# Reading an antibody interface on a Candidatus Omnitrophota cytotoxin

The target is a cytotoxin, or possibly one domain of it, from an unclassified Candidatus Omnitrophota organism. The site is a mostly helical surface where aromatic and aliphatic side chains mix with charged ones, bordered by a strand near the N-terminus. The binder is an antibody Fv.

Target sequence: MKNKKVVLSKTYEKAFARLPKEIREAAYEKIAFFLKDPSHPSLRVKKIKGTSYVWEMSVTMNYRITLQIGEDEVILRTTGTHDILRTR

Starting Fv: VH: QVQLQESGPGLVAPSQSLSITCTVSGFSLTSKIVNWVRQPPGKGLEWLGMILTSGDTFYNSALKSRLSISKDNSKSQVFLKMNSLHTDDTARYYCARNLFGFLDYWGQGTTVTVSS VL: DIVLTQSPASLSASVGETVTITCRASGNISYMLAWYQQKQGKSPQLLVYYVDNLADGVPSRFSGSGSGTQYSLKINSLQPDDFGSYYCQHDVNFQFTFGGGTKLEIK

Backbone model:
């Protein structure tokens, strides 16, 4: 599957380190699943309203990752609770 | 108390298959990822693969055609199988717990010698 | 894919000296870099994660640093128990890569 590479932003790295331990593990596995099958409906990848280039992906019911999806790479922008969608 | 312990065959003939079992305690395979790593005598560490909590696997791309990792959550066991062995597969084989990209607990390893 | 090159491959030092081991990546990597210590005849043990965070129980005389493609492990005031091999490692797109190792021997 897929030629895309995952690139971690500094903002993502800092936000990830602040996640609860179980959520960090879930986020790590969701990124793995995204790399294997980015179009799978269960990932709930969708564009964030009010942007032309920022997407979200679910980690758990309450936690999200925001991304920029390019042709050759995916940049992980930040992660956290639902509130990150307000500041993306 | 987190522990991992490998159990393997010791000596295996070339062209045969290797099977190693990692028995874990102190954590659940439904919540933690396990990796396999090997070390040939006097050499460095080589990552073999991992099994996610979901059962999905990732393998070292150079070895992928010969490797299979599986698990039994209820028995707290992870299994490594490697086909078509040759003498270069002689190594100490480790299982280790993956903590979101770092290996925080390692088994003591088991030595597998591939020889006629 | 990313290659990790450690230097030196082998190093001799005396108890009480300070040493630095380097790990260079063939391309930019994230802060998800770790260091492992392996004493003779033992399993590897996690020493440093996230470039500069010490694992539990690791003495403060160990420190990690770096960014981009260049990373270092520094050991201040070497103790007899510090001799052994050291490996850097990172995870890129769920392919783990280890450095070739650095063997630290007593002079």
């Amino acid at each position: 599957m897929k030629n895309k590479k995952v690139v971690l932003s500094k903002t993502y790295e800092k936000a990830f380190a602040r996640l609860p331990k179980e959520i960090r593990e879930a986020a790590y596995e969701k990124i793995a699943f995204f790399l294997k099958d980015p179009s799978h409906p269960s990932l709930r990848v969708k564009k964030i309203k009010g942007t032309s280039y920022v997407w979200e992906m679910s980690v758990t019911m309450n936690y999200r990752i925001t991304l920029q999806i390019g042709e050759d790479e995916v940049i992980l922008r930040t992660t956290g609770t639902h509130d990150i969608l307000r500041t993306r | 108390q987190v522990q991992l312990q490998e159990s393997g065959p010791g000596l295996v003939a070339p062209s045969q298959s290797l099977s190693i079992t990692c028995t874990v305690s102190g954590f659940s395979l439904t919540s933690k990822i396990v990796n396999w790593v090997r070390q040939p005598p006097g050499k460095g560490l080589e990552w073999l693969g991992m099994i996610l909590t979901s059962g999905d696997t990732f393998y070292n791309s150079a070895l992928k055609s010969r490797l299979s990792i599986s698990k039994d959550n209820s028995k707290s066991q992870v299994f490594l199988k490697m086909n078509s062995l040759h003498t270069d597969d002689t190594a100490r084989y480790y299982c280790a717990r993956n903590l979101f990209g770092f290996l925080d607990y390692w088994g003591q390893g088991t030595t597998v010698t591939v020889s006629s | 894919d990313i290659v990790l090159t450690q230097s030196p491959a082998s190093l001799s030092a005396s108890v009480g000296e300070t040493v630095t081991i380097t790990c260079r990546a063939s391309g930019n990597i994230s802060y998800m870099l770790a260091w492992y210590q392996q004493k003779q005849g033992k399993s590897p043990q996690l020493l440093v994660y996230y470039v500069d965070n010490l694992a539990d129980g690791v003495p403060s005389r160990f420190s990690g640093s770096g960014s981009g493609t260049q990373y270092s492990l520094k050991i201040n005031s070497l103790q007899p128990d510090d001799f052994g091999s050291y490996y850097c490692q990172h995870d890129v797109n769920f392919q783990f890569t280890f450095g070739g190792g650095t063997k630290l021997e007593i002079k």

All structures and binding outcomes here come from computer prediction, with no experimental measurement behind them. Numbering runs sequentially along each chain and follows no antibody scheme. Each candidate is built on, and compared with, the reference, meaning the best design up to that point.

## The light-chain loops CDR-L3 and CDR-L1

Light-chain Phe94Tyr is predicted to leave binding about the same, so the reference stands. This CDR-L3 ring lies against target Tyr28, Ile31, Ala32 and Leu35. Tyrosine keeps those contacts and adds hydrogen bonds to the backbone of target Tyr28 and Ala32. Contacts with target Glu13, Phe16 and Ala17 slip elsewhere, which may cancel the gain.

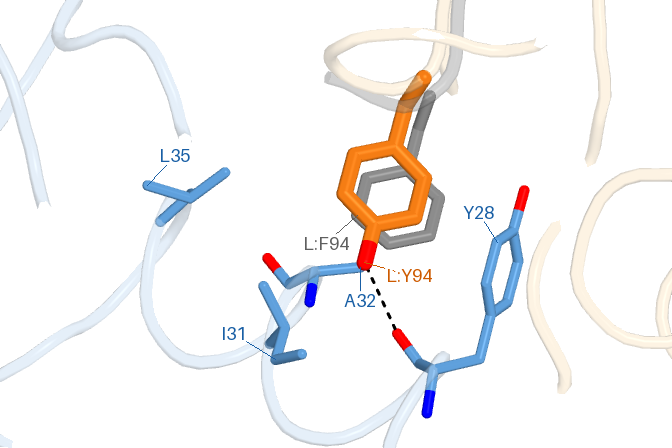
Light-chain Phe94Tyr beside target Tyr28, Ile31, Ala32 and Leu35, with the old side chain gray, the new one orange and target residues blue. Here and below, any dashes link polar atoms that lie close in one sampled model; the text follows the consensus of the predictions, so the two can differ.

Light-chain Phe94Leu is predicted to diminish binding sharply and is discarded. The complex cannot be modelled reliably, so there are no new contacts to inspect. Since phenylalanine and tyrosine both serve here, the likely inference is that this hydrophobic patch needs a broad aromatic ring, which leucine cannot supply.

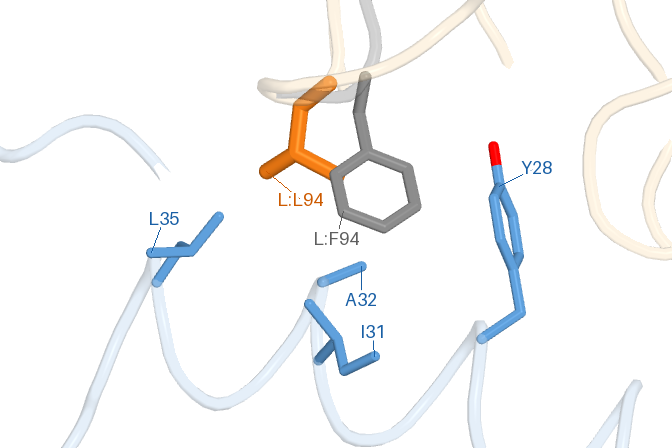
Light-chain Phe94Leu with target Tyr28, Ile31, Ala32 and Leu35.

The pair light-chain Tyr31Arg/Ala55Gly is predicted to boost binding and becomes the reference. In CDR-L1, the tyrosine rests against target Glu13 and hydrogen-bonds to it through the backbone, whereas the arginine only grazes it. Position 55 in CDR-L2 has no consistent target contact either way. A positive charge near a glutamate could help, but the contacts do not explain the gain, and neither substitution can be credited alone.

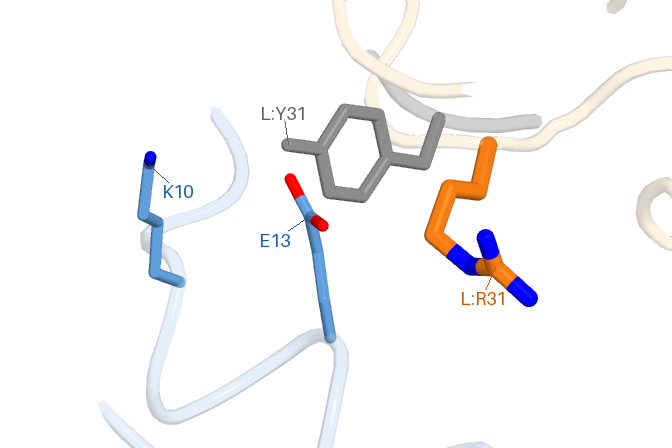
Light-chain Tyr31Arg with target Lys10 and Glu13.

## Polar contacts and aromatic rings along the helical face

Heavy-chain Thr53Ser makes no appreciable difference to predicted binding and is not kept. Serine preserves both the backbone and side-chain hydrogen bonds from CDR-H2 to target Glu29, giving up threonine's nonpolar contact with it. The methyl group therefore appears dispensable.

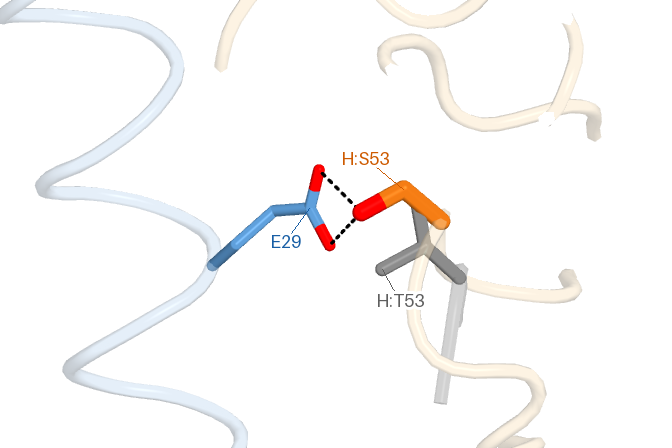
Heavy-chain Thr53Ser beside target Glu29.

With light-chain Asp91Asn, predicted binding again holds level and the reference stays. The CDR-L3 aspartate leans on target Tyr28 and hydrogen-bonds to it, while asparagine hardly reaches it. Heavy-chain Asn98 also loses its hold on that tyrosine. Neither the negative charge nor these particular hydrogen bonds seem essential.

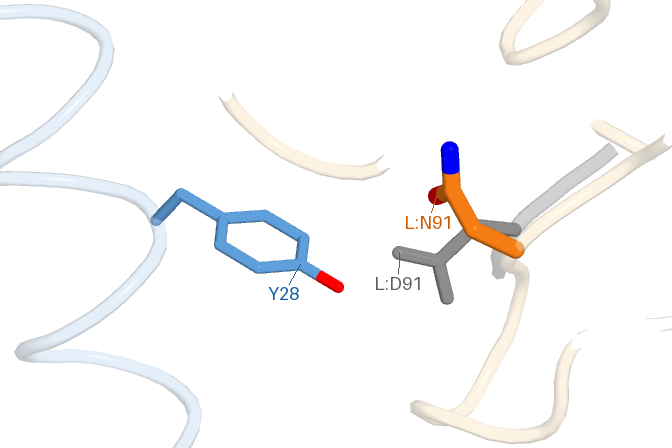
Light-chain Asp91Asn beside target Tyr28.

Light-chain Phe96Glu is predicted to be roughly neutral and is set aside. Both side chains only brush target Tyr28, which may be why such a drastic change in chemistry passes. Heavy-chain Leu52 loses contact with target Glu29 and Ala32, and heavy-chain Asn98 loses its hydrogen bond to target Tyr28, without evident cost.

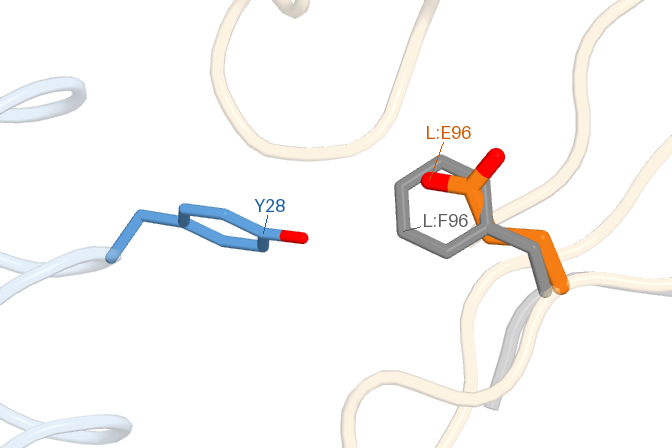
Light-chain Phe96Glu beside target Tyr28.

Together, heavy-chain Phe58Leu/Phe100Tyr leave predicted binding essentially unchanged, and neither is carried forward. In CDR-H2, leucine still meets target Lys36 but no longer reaches Ala32. In CDR-H3, tyrosine retains the ring's contacts with target Arg24, Glu25 and Tyr28 and adds a hydrogen bond to Arg24. A loss and a gain may be offsetting each other, or both changes may be harmless.

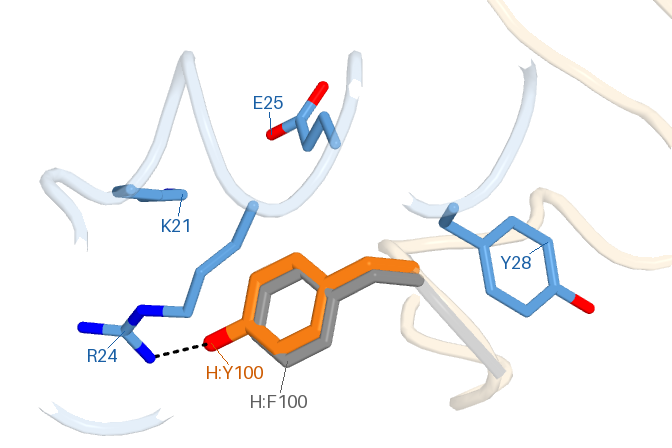
Heavy-chain Phe100Tyr with target Lys21, Arg24, Glu25 and Tyr28.

Light-chain Ser30Ala has little effect on predicted binding, so serine remains. Alanine still sits against target Leu8 and Glu13 but cannot make serine's hydrogen bond to Glu13. Light-chain Tyr50 also loses a bond to that glutamate's backbone. Hydrogen bonds at this edge probably contribute little, as is common where water competes for them.

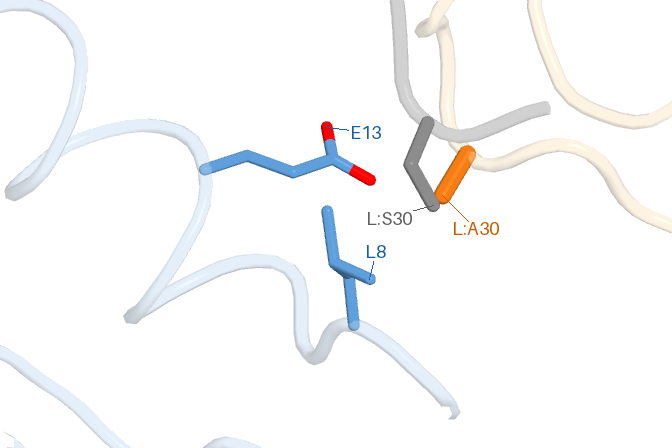
Light-chain Ser30Ala with target Leu8 and Glu13.

Light-chain Asp91Leu is predicted to diminish binding and is dropped. Leucine makes only glancing contact with target Tyr28, and heavy-chain Asn98 disengages from it too. Asparagine at this position causes the same losses without a penalty, so they cannot be the whole explanation. More plausibly, a bulkier nonpolar group sits poorly among the polar groups around the target tyrosine's hydroxyl.

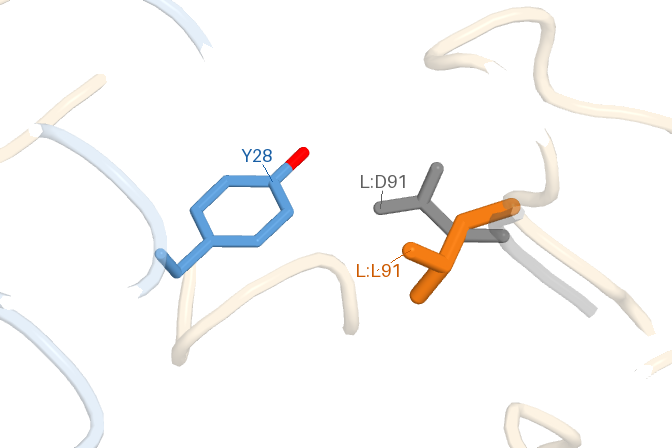
Light-chain Asp91Leu beside target Tyr28.

## CDR-H2 and CDR-H3, from target Glu25 to Asp37

Combining heavy-chain Leu52Trp with light-chain Asp91Ser is predicted to diminish binding severely, and the reference is retained. No trustworthy binding arrangement emerges. In the reference, heavy-chain Leu52 fits against target Glu29 and Ala32, where tryptophan may be too large. However, the serine also replaces a hydrogen-bonding partner of target Tyr28, so the blame cannot be assigned.

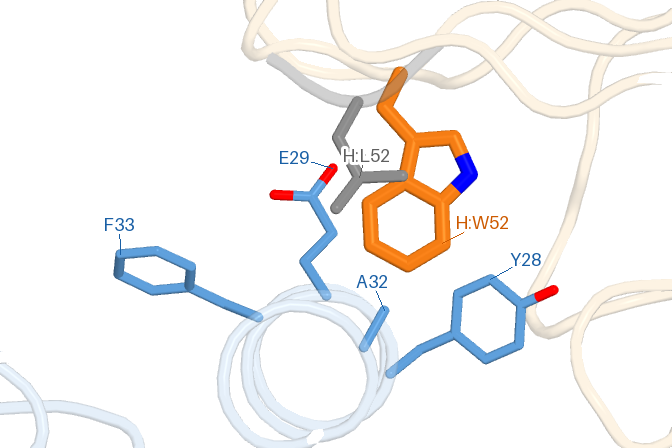
Heavy-chain Leu52Trp with target Tyr28, Glu29, Ala32 and Phe33.

For heavy-chain Asn98Arg, the prediction is a steep fall in binding, and the candidate is rejected. Arginine stays against target Tyr28, trading asparagine's hydrogen bond there for a salt bridge to target Glu25. Meanwhile, heavy-chain Lys32 loses its own salt bridge to that glutamate, and heavy-chain Leu52 and Leu99 lose contacts with target Ala32 and Glu25, respectively. Despite some new contacts nearby, the long CDR-H3 side chain seems to displace an existing partner and disturb the fit.

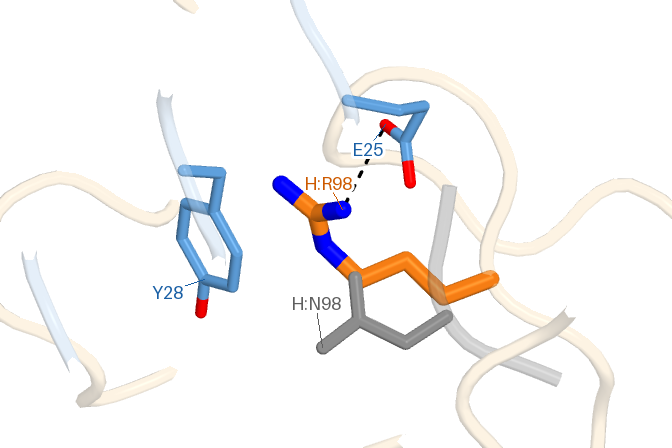
Heavy-chain Asn98Arg with target Glu25 and Tyr28.

Heavy-chain Leu52Arg is also predicted to diminish binding greatly and is not adopted. Leucine's contacts with target Glu29 and Ala32 give way to a complex too uncertain to interpret. The nearby glutamate might look inviting for arginine, but the result suggests a tight space that suits a compact hydrophobic side chain. That would also fit the tryptophan-containing candidate.

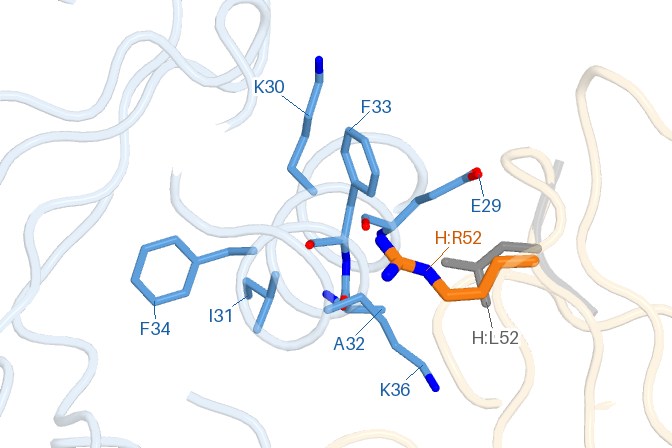
Heavy-chain Leu52Arg laid onto the earlier design's pose, with target residues including Glu29, Ala32, Phe33 and Lys36.

Heavy-chain Asp56Tyr is predicted to boost binding, making this candidate the reference. The CDR-H2 aspartate scarcely meets target Phe33 and Lys36. Tyrosine lies against both, extends to target Asp37 and hydrogen-bonds to it. The ring likely pays off by covering the phenylalanine and the lysine's hydrocarbon stem, while replacing a negative charge near the target aspartate with a hydrogen-bond donor.

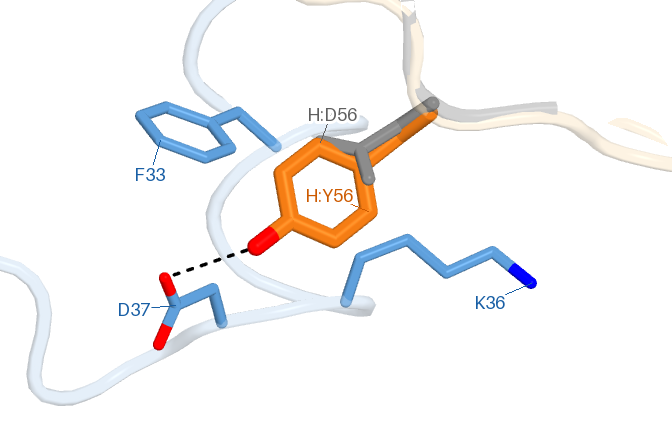
Heavy-chain Asp56Tyr with target Phe33, Lys36 and Asp37.

Heavy-chain Leu52Arg paired with light-chain Asn93Asp brings a large predicted loss of binding, and both are discarded. Again the model finds no dependable placement. In the reference, the light-chain asparagine in CDR-L3 touches target Lys5 and Val6 and hydrogen-bonds to the Val6 backbone. The arginine is highly damaging by itself and could account for this result, so the aspartate's own effect remains unknown.

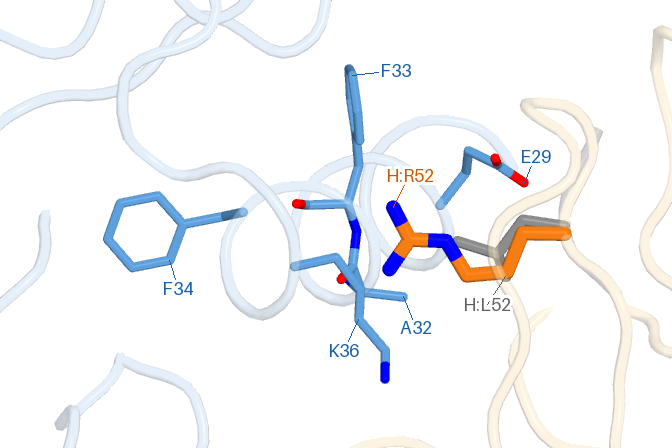
Heavy-chain Leu52Arg laid onto the earlier design's pose, with target Glu29, Ala32, Phe33, Phe34 and Lys36.

## Around target Tyr28, Arg24 and Glu29

Heavy-chain Gly101Trp is predicted to diminish binding, so glycine stays. Glycine only skims target Tyr28, while tryptophan presses against both Tyr28 and Phe16, and heavy-chain Asn98 loses its close fit against the tyrosine. The added aromatic contact looks attractive and does not explain the decline. Crowding, or the loss of glycine's backbone freedom in CDR-H3, may outweigh it.

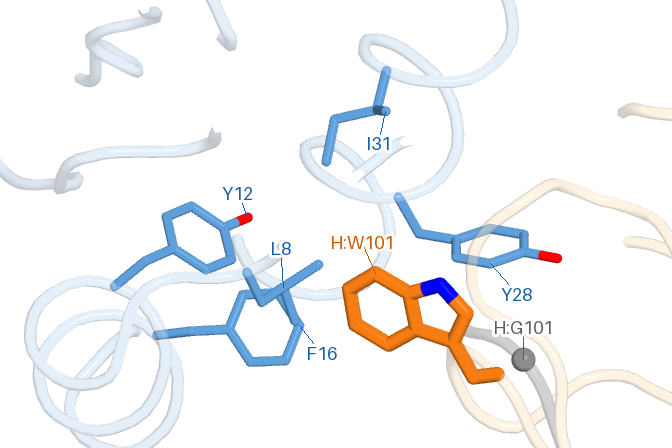
Heavy-chain Gly101Trp with target Leu8, Tyr12, Phe16, Tyr28 and Ile31.

Predicted binding stays about level with light-chain Ser30Gly/Phe96Tyr, which is not kept. Glycine gives up serine's contact with target Leu8 and its hydrogen bond to Glu13, although light-chain Arg31 gains a backbone bond to that glutamate. The new tyrosine hydrogen-bonds to target Tyr28 as heavy-chain Asn98 lets go of it. The overall effect looks like an exchange of partners.

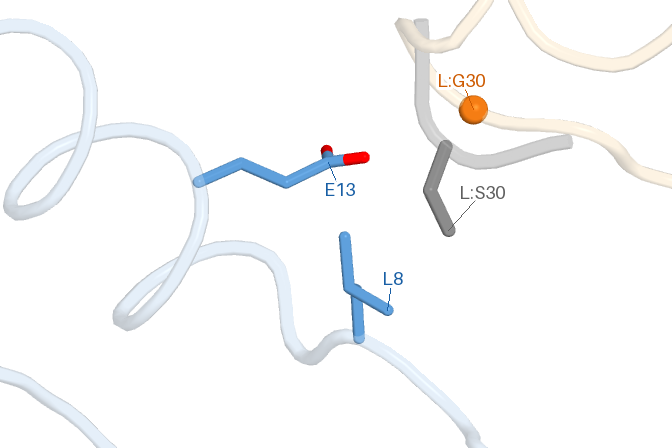
Light-chain Ser30Gly with target Leu8 and Glu13.

Light-chain Asn53Glu is predicted to boost binding and is carried forward as the reference. This CDR-L2 asparagine has no lasting target contact, whereas the longer, negatively charged glutamate forms a salt bridge with target Arg24. Heavy-chain Ser54 also gains contact with target Phe33, while heavy-chain Asn98 releases target Tyr28. The likeliest source of the gain is the new charge pair, made from a previously idle position.

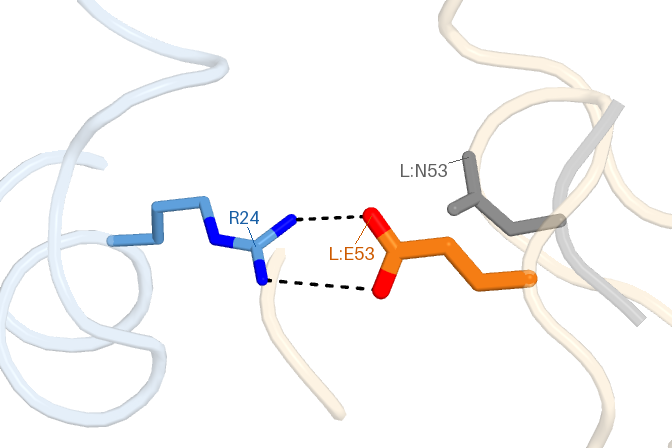
Light-chain Asn53Glu beside target Arg24.

On this background, heavy-chain Thr53Ser once more leaves predicted binding about where it is, and threonine stays. The hydrogen bonds to target Glu29 survive, while the nonpolar contact with it goes, as does the contact between heavy-chain Ser54 and target Phe33. Either small hydroxyl-bearing side chain appears adequate.

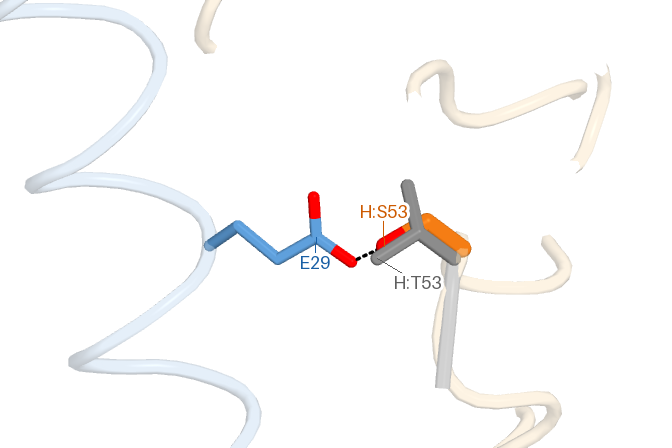
Heavy-chain Thr53Ser beside target Glu29.

## The whole interface

The best design combines heavy-chain Asp56Tyr with light-chain Tyr31Arg/Asn53Glu/Ala55Gly. It is predicted to bind far better than the starting Fv, and its interface is modelled with confidence.

Final Fv: VH: QVQLQESGPGLVAPSQSLSITCTVSGFSLTSKIVNWVRQPPGKGLEWLGMILTSGYTFYNSALKSRLSISKDNSKSQVFLKMNSLHTDDTARYYCARNLFGFLDYWGQGTTVTVSS VL: DIVLTQSPASLSASVGETVTITCRASGNISRMLAWYQQKQGKSPQLLVYYVDELGDGVPSRFSGSGSGTQYSLKINSLQPDDFGSYYCQHDVNFQFTFGGGTKLEIK

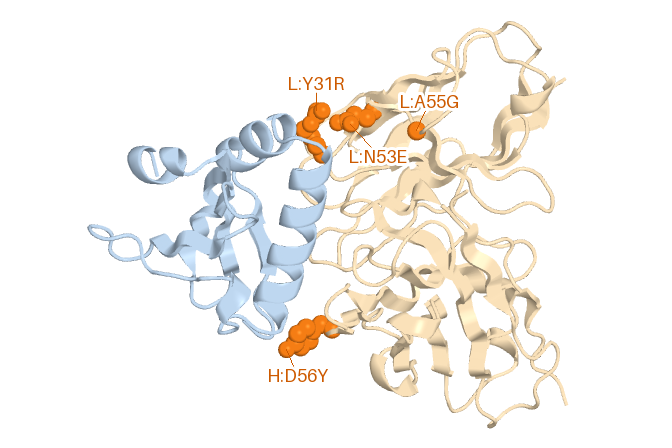
The whole final complex, with the target pale blue, the binder pale orange and side chains that differ from the start shown as orange spheres.

The predictions favor a binder that covers the hydrophobic face around target Tyr28 and Ala32. That calls for an aromatic ring at light-chain 94, a compact hydrophobic residue such as leucine at heavy-chain 52, and aspartate or asparagine at light-chain 91. Heavy-chain Phe100 covers the neighboring stretch toward target Phe16 and Arg24, with heavy-chain Ile33 and Phe58 and light-chain Tyr50 extending the contact surface.

Around that core, they favor complementary polar partners: heavy-chain Lys32 for target Glu25, threonine or serine at heavy-chain 53 for target Glu29, and light-chain Glu53 for target Arg24. Tyrosine at heavy-chain 56 suits the patch formed by target Phe33, Lys36 and Asp37. Light-chain Arg31 and Gly55 are supported only as a pair, while light-chain 30 and 96 appear tolerant.

The predictions disfavor leucine at light-chain 91 or 94, arginine at heavy-chain 52 or 98, and tryptophan at heavy-chain 101 and possibly 52. The clearest modelled gains come from giving underused positions a matching partner on the target while leaving the core undisturbed.